# Nanobody replacements against a DUF2218 protein

The target is a DUF2218 domain-containing protein from Alphaproteobacteria.

Target sequence: MTDATETQRAVAEVRTAHAKRYMGQLCKHFAHKVPAELEETSGVVRFPFGTLHARAEDDRLILEVEATPENLARIEEVTASHLVRFAFREEIAIDWRPA

Starting nanobody, numbered sequentially like the target: QVQLVESGGGLVQAGGSLRLSCAASGFTLIPLLEAWYRQAPGKEREWVAAISRFGGTTRYADSVKGRFTISRDNAKNTVYLQMNSLKPEDTAVYYCNVEMLDDYARIIMYWGQGTQVTVSA

Here is the predicted structure of the unmutated complex.
Amino acid sequence: MTDATETQRAVAEVRTAHAKRYMGQLCKHFAHKVPAELEETSGVVRFPFGTLHARAEDDRLILEVEATPENLARIEEVTASHLVRFAFREEIAIDWRPA
Amino acid sequence: QVQLVESGGGLVQAGGSLRLSCAASGFTLIPLLEAWYRQAPGKEREWVAAISRFGGTTRYADSVKGRFTISRDNAKNTVYLQMNSLKPEDTAVYYCNVEMLDDYARIIMYWGQGTQVTVSA
């Protein structure tokens, strides 16, 4: 937890009826830039600074990020900023918590 | 065009407090992260704290956790670092930092000029 090179995890649950669509947009957006995998209800994006896992449920999108402590803020913000842009027609809440 | 101006540094006795400010201007895009780093003489620059713009979170290095608080005033486009219970080992030049992500998922950083913080025993 205190070692800057050890990874930590954070999770956010985003309430939305559009979880599959947002997950797809998120993974497809980054697939041209970094390694990304997209399945029916799950996706993975592997940034140079950390890994994002996404899982879509009917009423929520579950996001989990893993990175070093310094990079945790970066991957959280990259994820949230893009999701907010994709969700331009609704207000969504993204609250990261330790996993 | 992007400008970051730190202020609030100075000399303070151990156990004291300071509040650093970083006024930002010249952005055409909203930054992803705003952060404070510090560099003591002869040492590498180290991360201290970060505040997200979109995700609503704050993060701290273990060495300052519980003593420092990062915050943002969006109306003033200013980020603050409240430093309490200061120790001589907190002596450093403190730098404001803004991060953006380019089109290739690379981190681009903008830095201020720094403000000196000196904590005397």
């Amino acid at each position: 937890m205190t070692d800057a090179t050890e990874t930590q995890r954070a999770v956010a649950e985003v309430r939305t009826a559009h979880a599959k669509r947002y997950m797809g947009q998120l993974c497809k957006h980054f697939a041209h830039k970094v390694p990304a995998e997209l399945e029916e209800t799950s996706g993975v994006v592997r940034f140079p600074f950390g890994t994002l896992h996404a899982r879509a449920e009917d009423d929520r999108l579950i996001l989990e990020v893993e990175a070093t402590p310094e990079n945790l803020a970066r991957i959280e913000e990259v994820t949230a900023s893009h999701l907010v842009r994709f969700a331009f027609r609704e207000e969504i809440a993204i609250d990261w918590r330790p996993a | 065009q992007v400008q970051l101006v730190e202020s609030g540094g100075g000399l303070v006795q151990a156990g004291g407090s300071l509040r650093l400010s970083c006024a930002a201007s010249g952005f055409t895009l909203i930054p992803l992260l705003e952060a404070w780093y510090r560099q003591a003489p002869g040492k590498e620059r180290e991360w201290v704290a970060a505040i997200s713009r979109f995700g609503g979170t704050t993060r701290y290095a273990d060495s300052v956790k519980g003593r420092f608080t990062i915050s943002r005033d969006n109306a003033k486009n200013t980020v603050y670092l409240q430093m309490n219970s200061l120790k001589p080992e907190d002596t450093a030049v403190y730098y404001c930092n803004v991060e953006m992500l380019d089109d290739y998922a690379r981190i681009i950083m903008y830095w201020g000029q720094g403000t000196q913080v000196t904590v005397s025993a």

Every structure and outcome here is a computer prediction, with nothing measured.

## Ser52→Thr + Met109→Gln

What happens to predicted binding with Ser52→Thr + Met109→Gln? It is roughly unchanged. These replacements add a methyl group in the binder's CDR2 loop and a polar amide in CDR3. Neither design settles reliably on the target, so there are no contacts to compare. The starting design remains the reference, the best so far and the basis for the next variant.

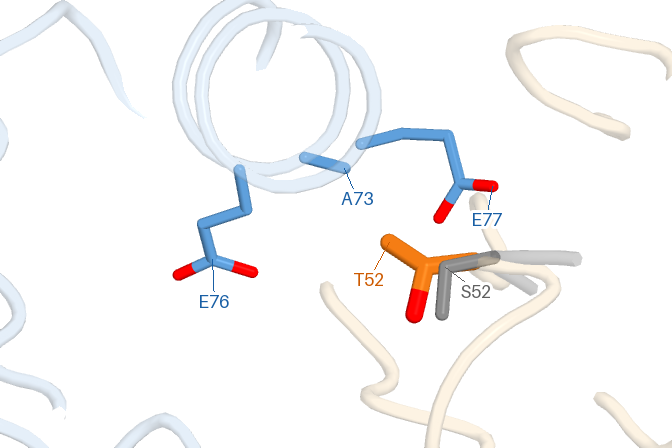
Ser52→Thr with target Ala73, Glu76 and Glu77; the old side chain is gray, the new one orange and the target's residues blue. Here and below, any dashes link polar atoms that lie close in one sampled model; some don't hold up in repeat predictions, and the text doesn't count them.

## Ala105→Val

Is Ala105→Val likely to strengthen binding? No, it is predicted to be neutral. Valine enlarges a nonpolar side chain in CDR3, but the binder's placement stays uncertain, leaving no way to tell what it would touch. The reference stands.

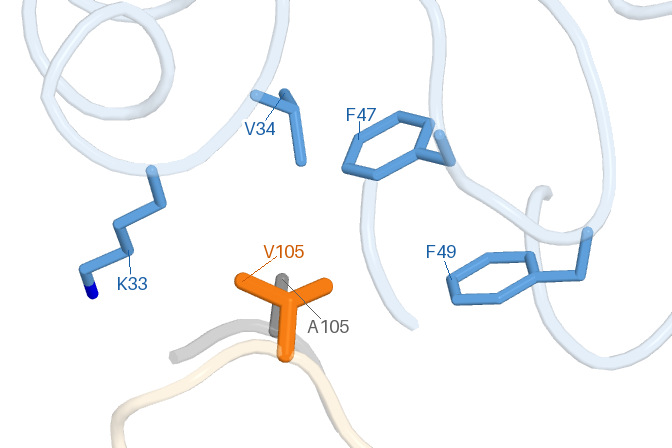
Ala105→Val with target Lys33, Val34, Phe47 and Phe49.

## Glu99→Lys

After Glu99→Lys, how well is this binder expected to bind? Less well than before. The replacement turns a negative charge in CDR3 positive. That may be unwelcome to the target, but neither design has a dependable pose to show why. Glu99 stays.

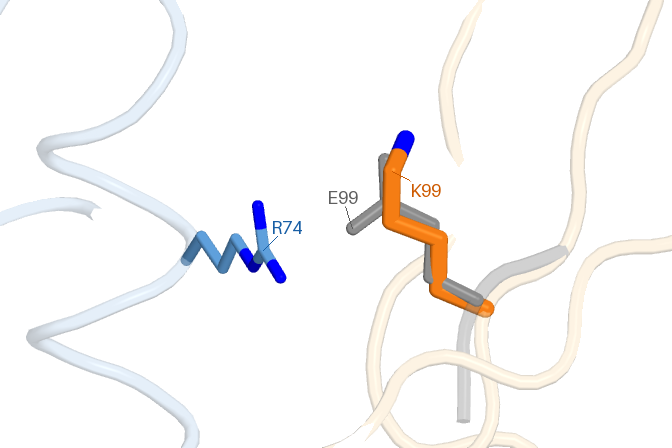
Glu99→Lys with target Arg74.

## Ala50→Lys

If the Ala50→Lys variant were built, would it be expected to outbind the reference? Probably not; they would be even. A long, positive side chain replaces a methyl group in CDR2, and the binder still finds no definite position. Ala50 stays.

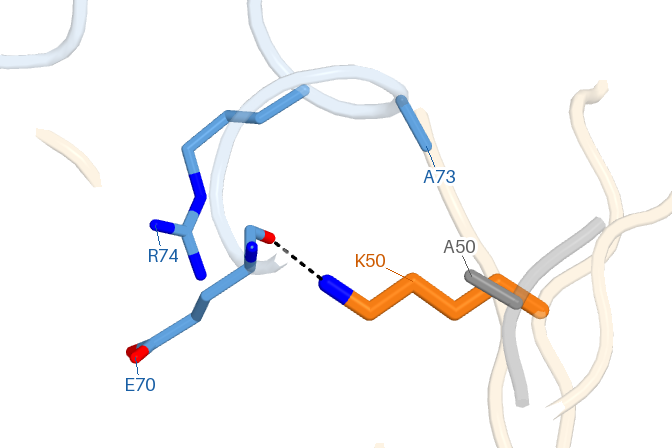
Ala50→Lys with target Glu70, Ala73 and Arg74.

## Thr57→Ile

What does Thr57→Ile do to predicted binding? It improves it. Where the reference has no reliable pose, this variant has one, with CDR2's Ile57 resting against the target's helical Ala73, Glu76 and Glu77 and its loop residue Trp96.

Isoleucine keeps threonine's branched shape but trades the hydroxyl for more hydrocarbon. That plausibly suits a patch made of a methyl group, an aromatic ring and the carbon stems of two glutamates. This variant becomes the reference.

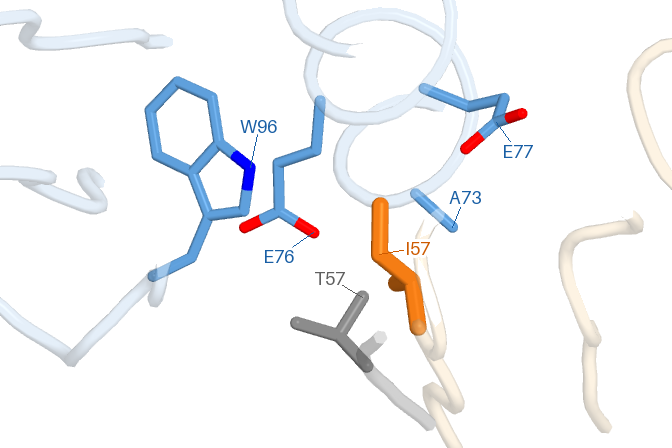
Thr57→Ile with target Ala73, Glu76, Glu77 and Trp96.

## Leu33→Ile

Should we expect Leu33→Ile to strengthen binding? No, it is predicted to weaken it greatly. In the reference, Leu33 of CDR1 lies against target Ala73 and Arg74; with isoleucine, the model can no longer place the binder reliably. The two side chains share a size and a nonpolar character, so shape seems to matter, with isoleucine branching closer to the backbone. Leu33 stays.

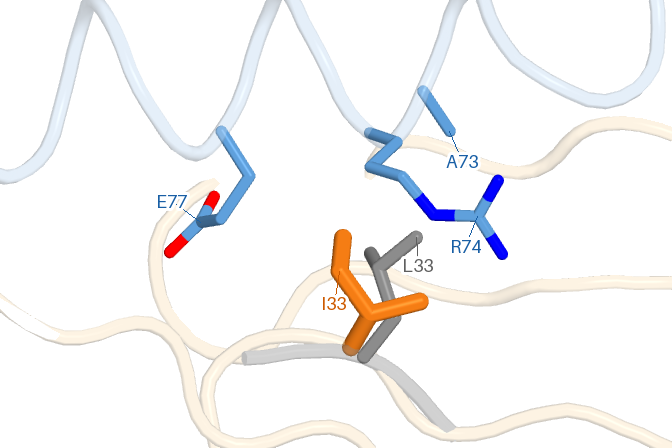
Leu33→Ile with target Ala73, Arg74 and Glu77.

## Met109→His

How well does the binder bind after Met109→His? Better than before, according to the prediction. Methionine and histidine at this CDR3 position both only graze target Arg74, so the contacts do not explain the gain. The variant becomes the reference.

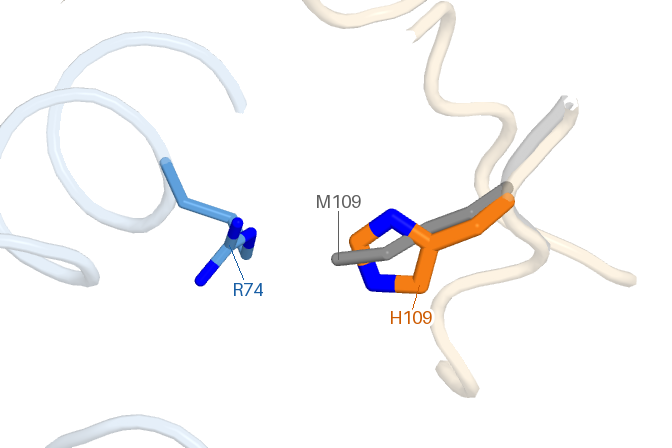
Met109→His with target Arg74.

## Leu33→Glu

Would a Leu33→Glu variant be expected to beat the reference? No, it would fall far short. The binder's Leu33 now nestles against target Ala73, Arg74 and Glu77, and glutamate leaves the complex without a dependable pose. Although an acid might pair with Arg74, it would also sit near Glu77 and be costly to shield from water. Leucine's nonpolar fit appears more valuable, and it stays.

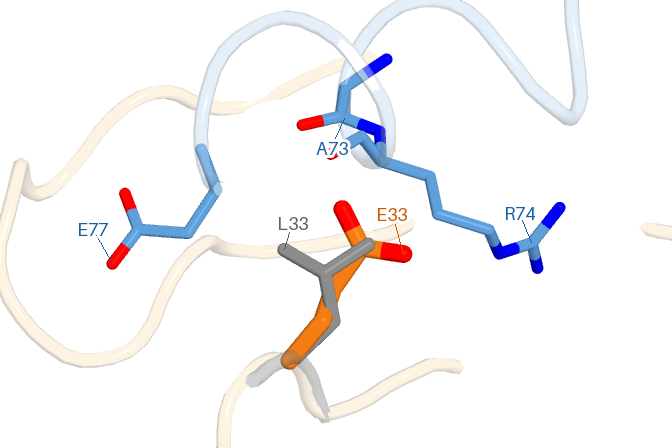
Leu33→Glu, laid onto the earlier design's pose, with target Ala73, Arg74 and Glu77.

## Ser52→Pro + Asp103→Tyr

What happens to predicted binding if we go with Ser52→Pro + Asp103→Tyr? Very little. Proline keeps serine's contact with target Glu77, and in CDR3 Tyr103 lies against target Lys33, which aspartate only brushes.

Elsewhere, the binder's Arg53 gains a backbone hydrogen bond to Glu77, and its Phe54 meets Glu77 and target Ala80. However, binder Leu33 loses Glu77, and Ile57 loses target Ala73 and Glu76. The gains and losses may cancel. Neither replacement is kept.

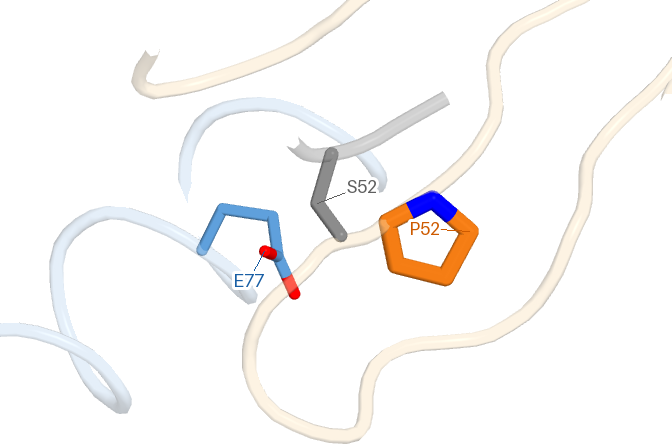
Ser52→Pro with target Glu77.

## Leu33→Asn

Is Leu33→Asn likely to strengthen binding? No, the prediction is far weaker binding. Leucine's contacts with target Ala73, Arg74 and Glu77 give way to an uncertain pose. Asparagine branches where leucine does, but is smaller and polar. Together with the isoleucine and glutamate variants, this suggests that the site needs both leucine's shape and its hydrocarbon surface. Leu33 stays.

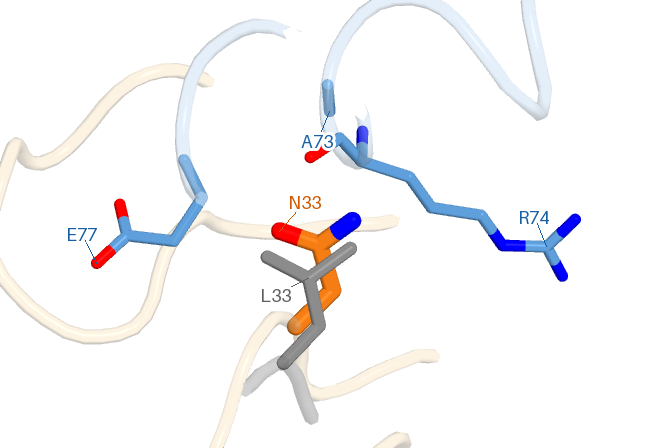
Leu33→Asn with target Ala73, Arg74 and Glu77.

## Arg59→Phe + Asp103→Trp

After Arg59→Phe + Asp103→Trp, how well should this binder bind? Much less well than before, by prediction. In the reference, Arg59 of CDR2 lies along target Leu72 and Ala73 and forms a salt bridge with Glu76, while binder Asp103 just reaches target Lys33. The variant has no trustworthy pose.

Phenylalanine cannot make that salt bridge, a plausible cause, but the bulky tryptophan may also contribute. The two effects cannot be separated, and both replacements are dropped.

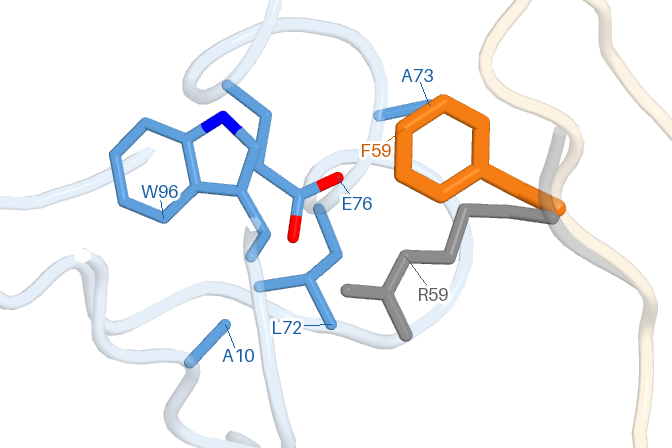
Arg59→Phe, laid onto the earlier design's pose, with target Ala10, Leu72, Ala73, Glu76 and Trp96.

## Leu32→Tyr

Assuming the Leu32→Tyr variant were built, would it be predicted to beat the reference? No, it would fall short. Both side chains at this CDR1 position rest on target Glu77 and Val78. With tyrosine, though, the binder's Leu33 and Ser52 lose contact with Glu77, while its Tyr104 picks up target Lys33. The larger ring may nudge neighboring residues away from the helix, at a cost the new contact does not repay. Leu32 stays.

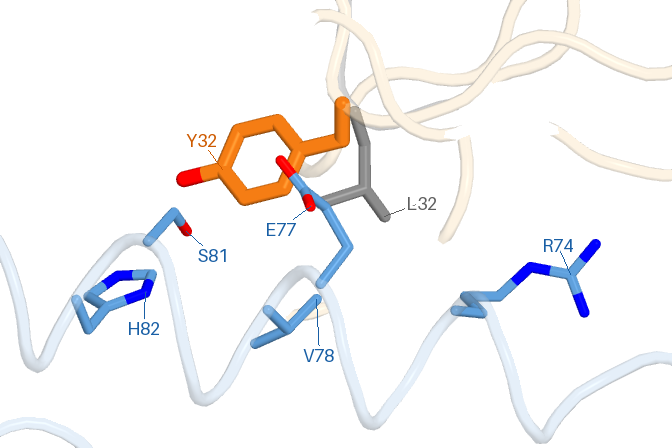
Leu32→Tyr with target Arg74, Glu77, Val78, Ser81 and His82.

## Glu99→Arg

What happens to modelled binding with Glu99→Arg? It gets much weaker. The binder's Glu99 forms a salt bridge with target Arg74, and the variant loses any reliable pose. Arginine would set one positive charge against another, and such repulsion could also account for the earlier lysine result. The reference stands.

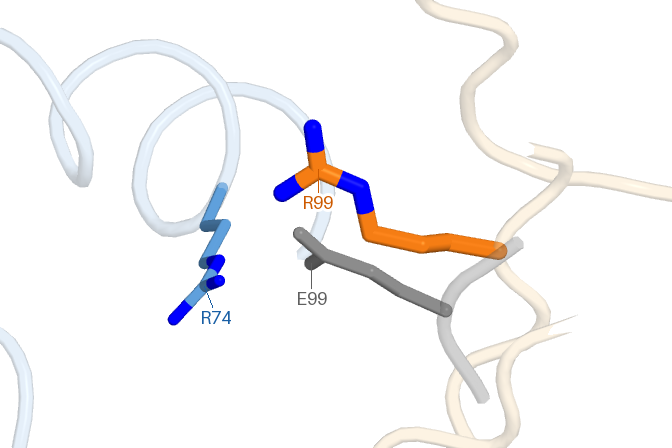
Glu99→Arg with target Arg74.

## Phe54→Ala + Ala105→Val

Is Phe54→Ala + Ala105→Val likely to strengthen binding? Yes, it is predicted to. Position 54 in CDR2 has no consistent target contact before or after. Binder Ala105 only skims target Lys33, Val34, Phe47, Pro48 and Phe49, whereas Val105 sits firmly against Phe30, Lys33, Val34, Phe47 and Phe49.

Valine's extra methyl groups seem to fill this largely aromatic, nonpolar patch. Still, Ala105→Val alone was neutral in the starting design, which lacked a settled pose, and removing Phe54 may matter too. Both replacements enter the reference.

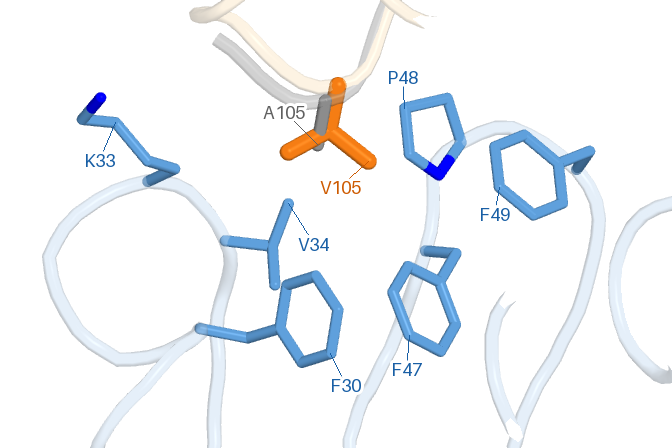
Ala105→Val with target Phe30, Lys33, Val34, Phe47, Pro48 and Phe49.

## Ser52→Thr

After Ser52→Thr alone, how well is the binder expected to bind? Far less well than before. Binder Ser52 sits against target Glu77, and with threonine the pose becomes uncertain. Proline was tolerated here in a paired variant, so the trouble may be threonine's particular branching rather than size alone. The earlier neutral variant containing Thr52 had no settled interface to disturb. Ser52 stays.

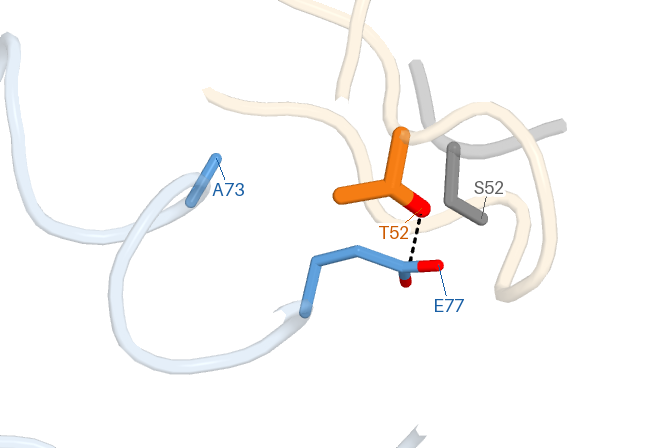
Ser52→Thr with target Ala73 and Glu77.

## Glu99→Gln + Tyr104→Asp

Would a Glu99→Gln + Tyr104→Asp variant be expected to outbind the reference? Most likely, yes. Binder Glu99 both lies against target Arg74 and forms a salt bridge with it; Gln99 makes a hydrogen bond to it instead. Tyr104 in CDR3 has no lasting target contact, whereas Asp104 forms a salt bridge with target Lys33.

Glutamine apparently keeps a polar partner for Arg74 without the positive charge of lysine or arginine, while aspartate adds a charge pair at a target loop. Neither is tested alone, so the gain belongs to the pair, and both are kept.

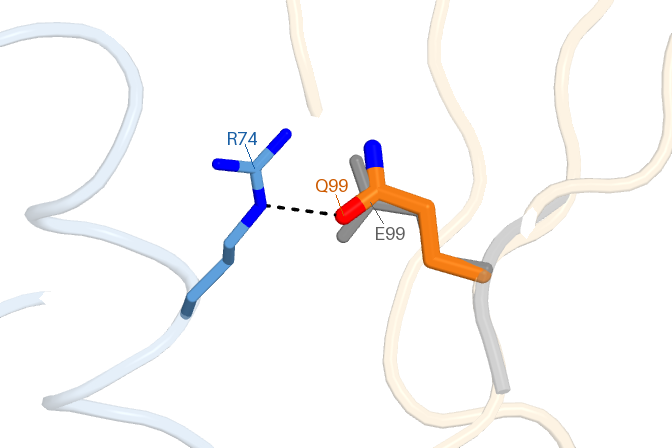
Glu99→Gln with target Arg74.

## The resulting design

The best design overall carries Phe54→Ala + Thr57→Ile + Glu99→Gln + Tyr104→Asp + Ala105→Val + Met109→His. It is predicted to bind far better than the start, through a confidently modelled interface.

Final sequence: QVQLVESGGGLVQAGGSLRLSCAASGFTLIPLLEAWYRQAPGKEREWVAAISRAGGITRYADSVKGRFTISRDNAKNTVYLQMNSLKPEDTAVYYCNVQMLDDDVRIIHYWGQGTQVTVSA

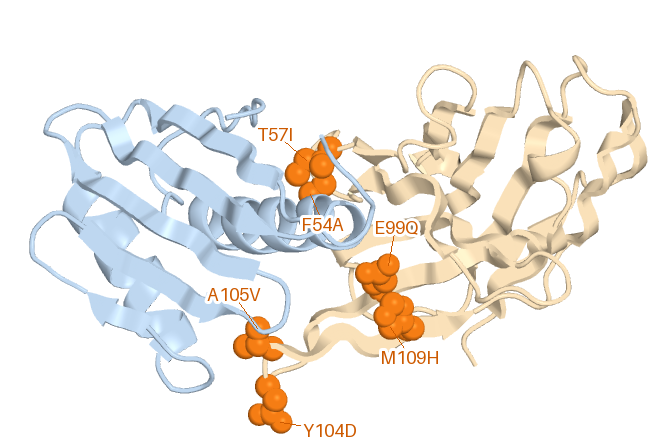
The whole final complex, with the target pale blue, the binder pale orange and side chains that differ from the start as orange spheres.

## What this target wants from a binder

Along the target's helix from Pro69 to Val78, the predictions favor closely fitting side chains: leucines at binder positions 32 and 33, serine at 52, and isoleucine at 57, which also reaches target Trp96. Framework residues contribute too, though no variant tests them. Binder Trp47 rests on target Pro69 and Glu70, and Tyr37 hydrogen-bonds to Glu70 and Arg74.

At the target's patch of Phe30, Val34, Phe47 and Phe49, the favored design offers aliphatic CDR3 side chains. Val105 touches all four, and the unvaried Leu101 and Ile107 meet Phe49.

The target's charges take complementary partners in the model: binder Arg59 for Glu76, Asp104 for Lys33, and glutamine or glutamate at 99 for Arg74. Histidine is favored over methionine at binder position 109, for no evident structural reason.

The predictions argue against a positive charge at binder position 99, tyrosine at 32, threonine at 52, and isoleucine, glutamate or asparagine at 33. They also disfavor combining phenylalanine at 59 with tryptophan at 103.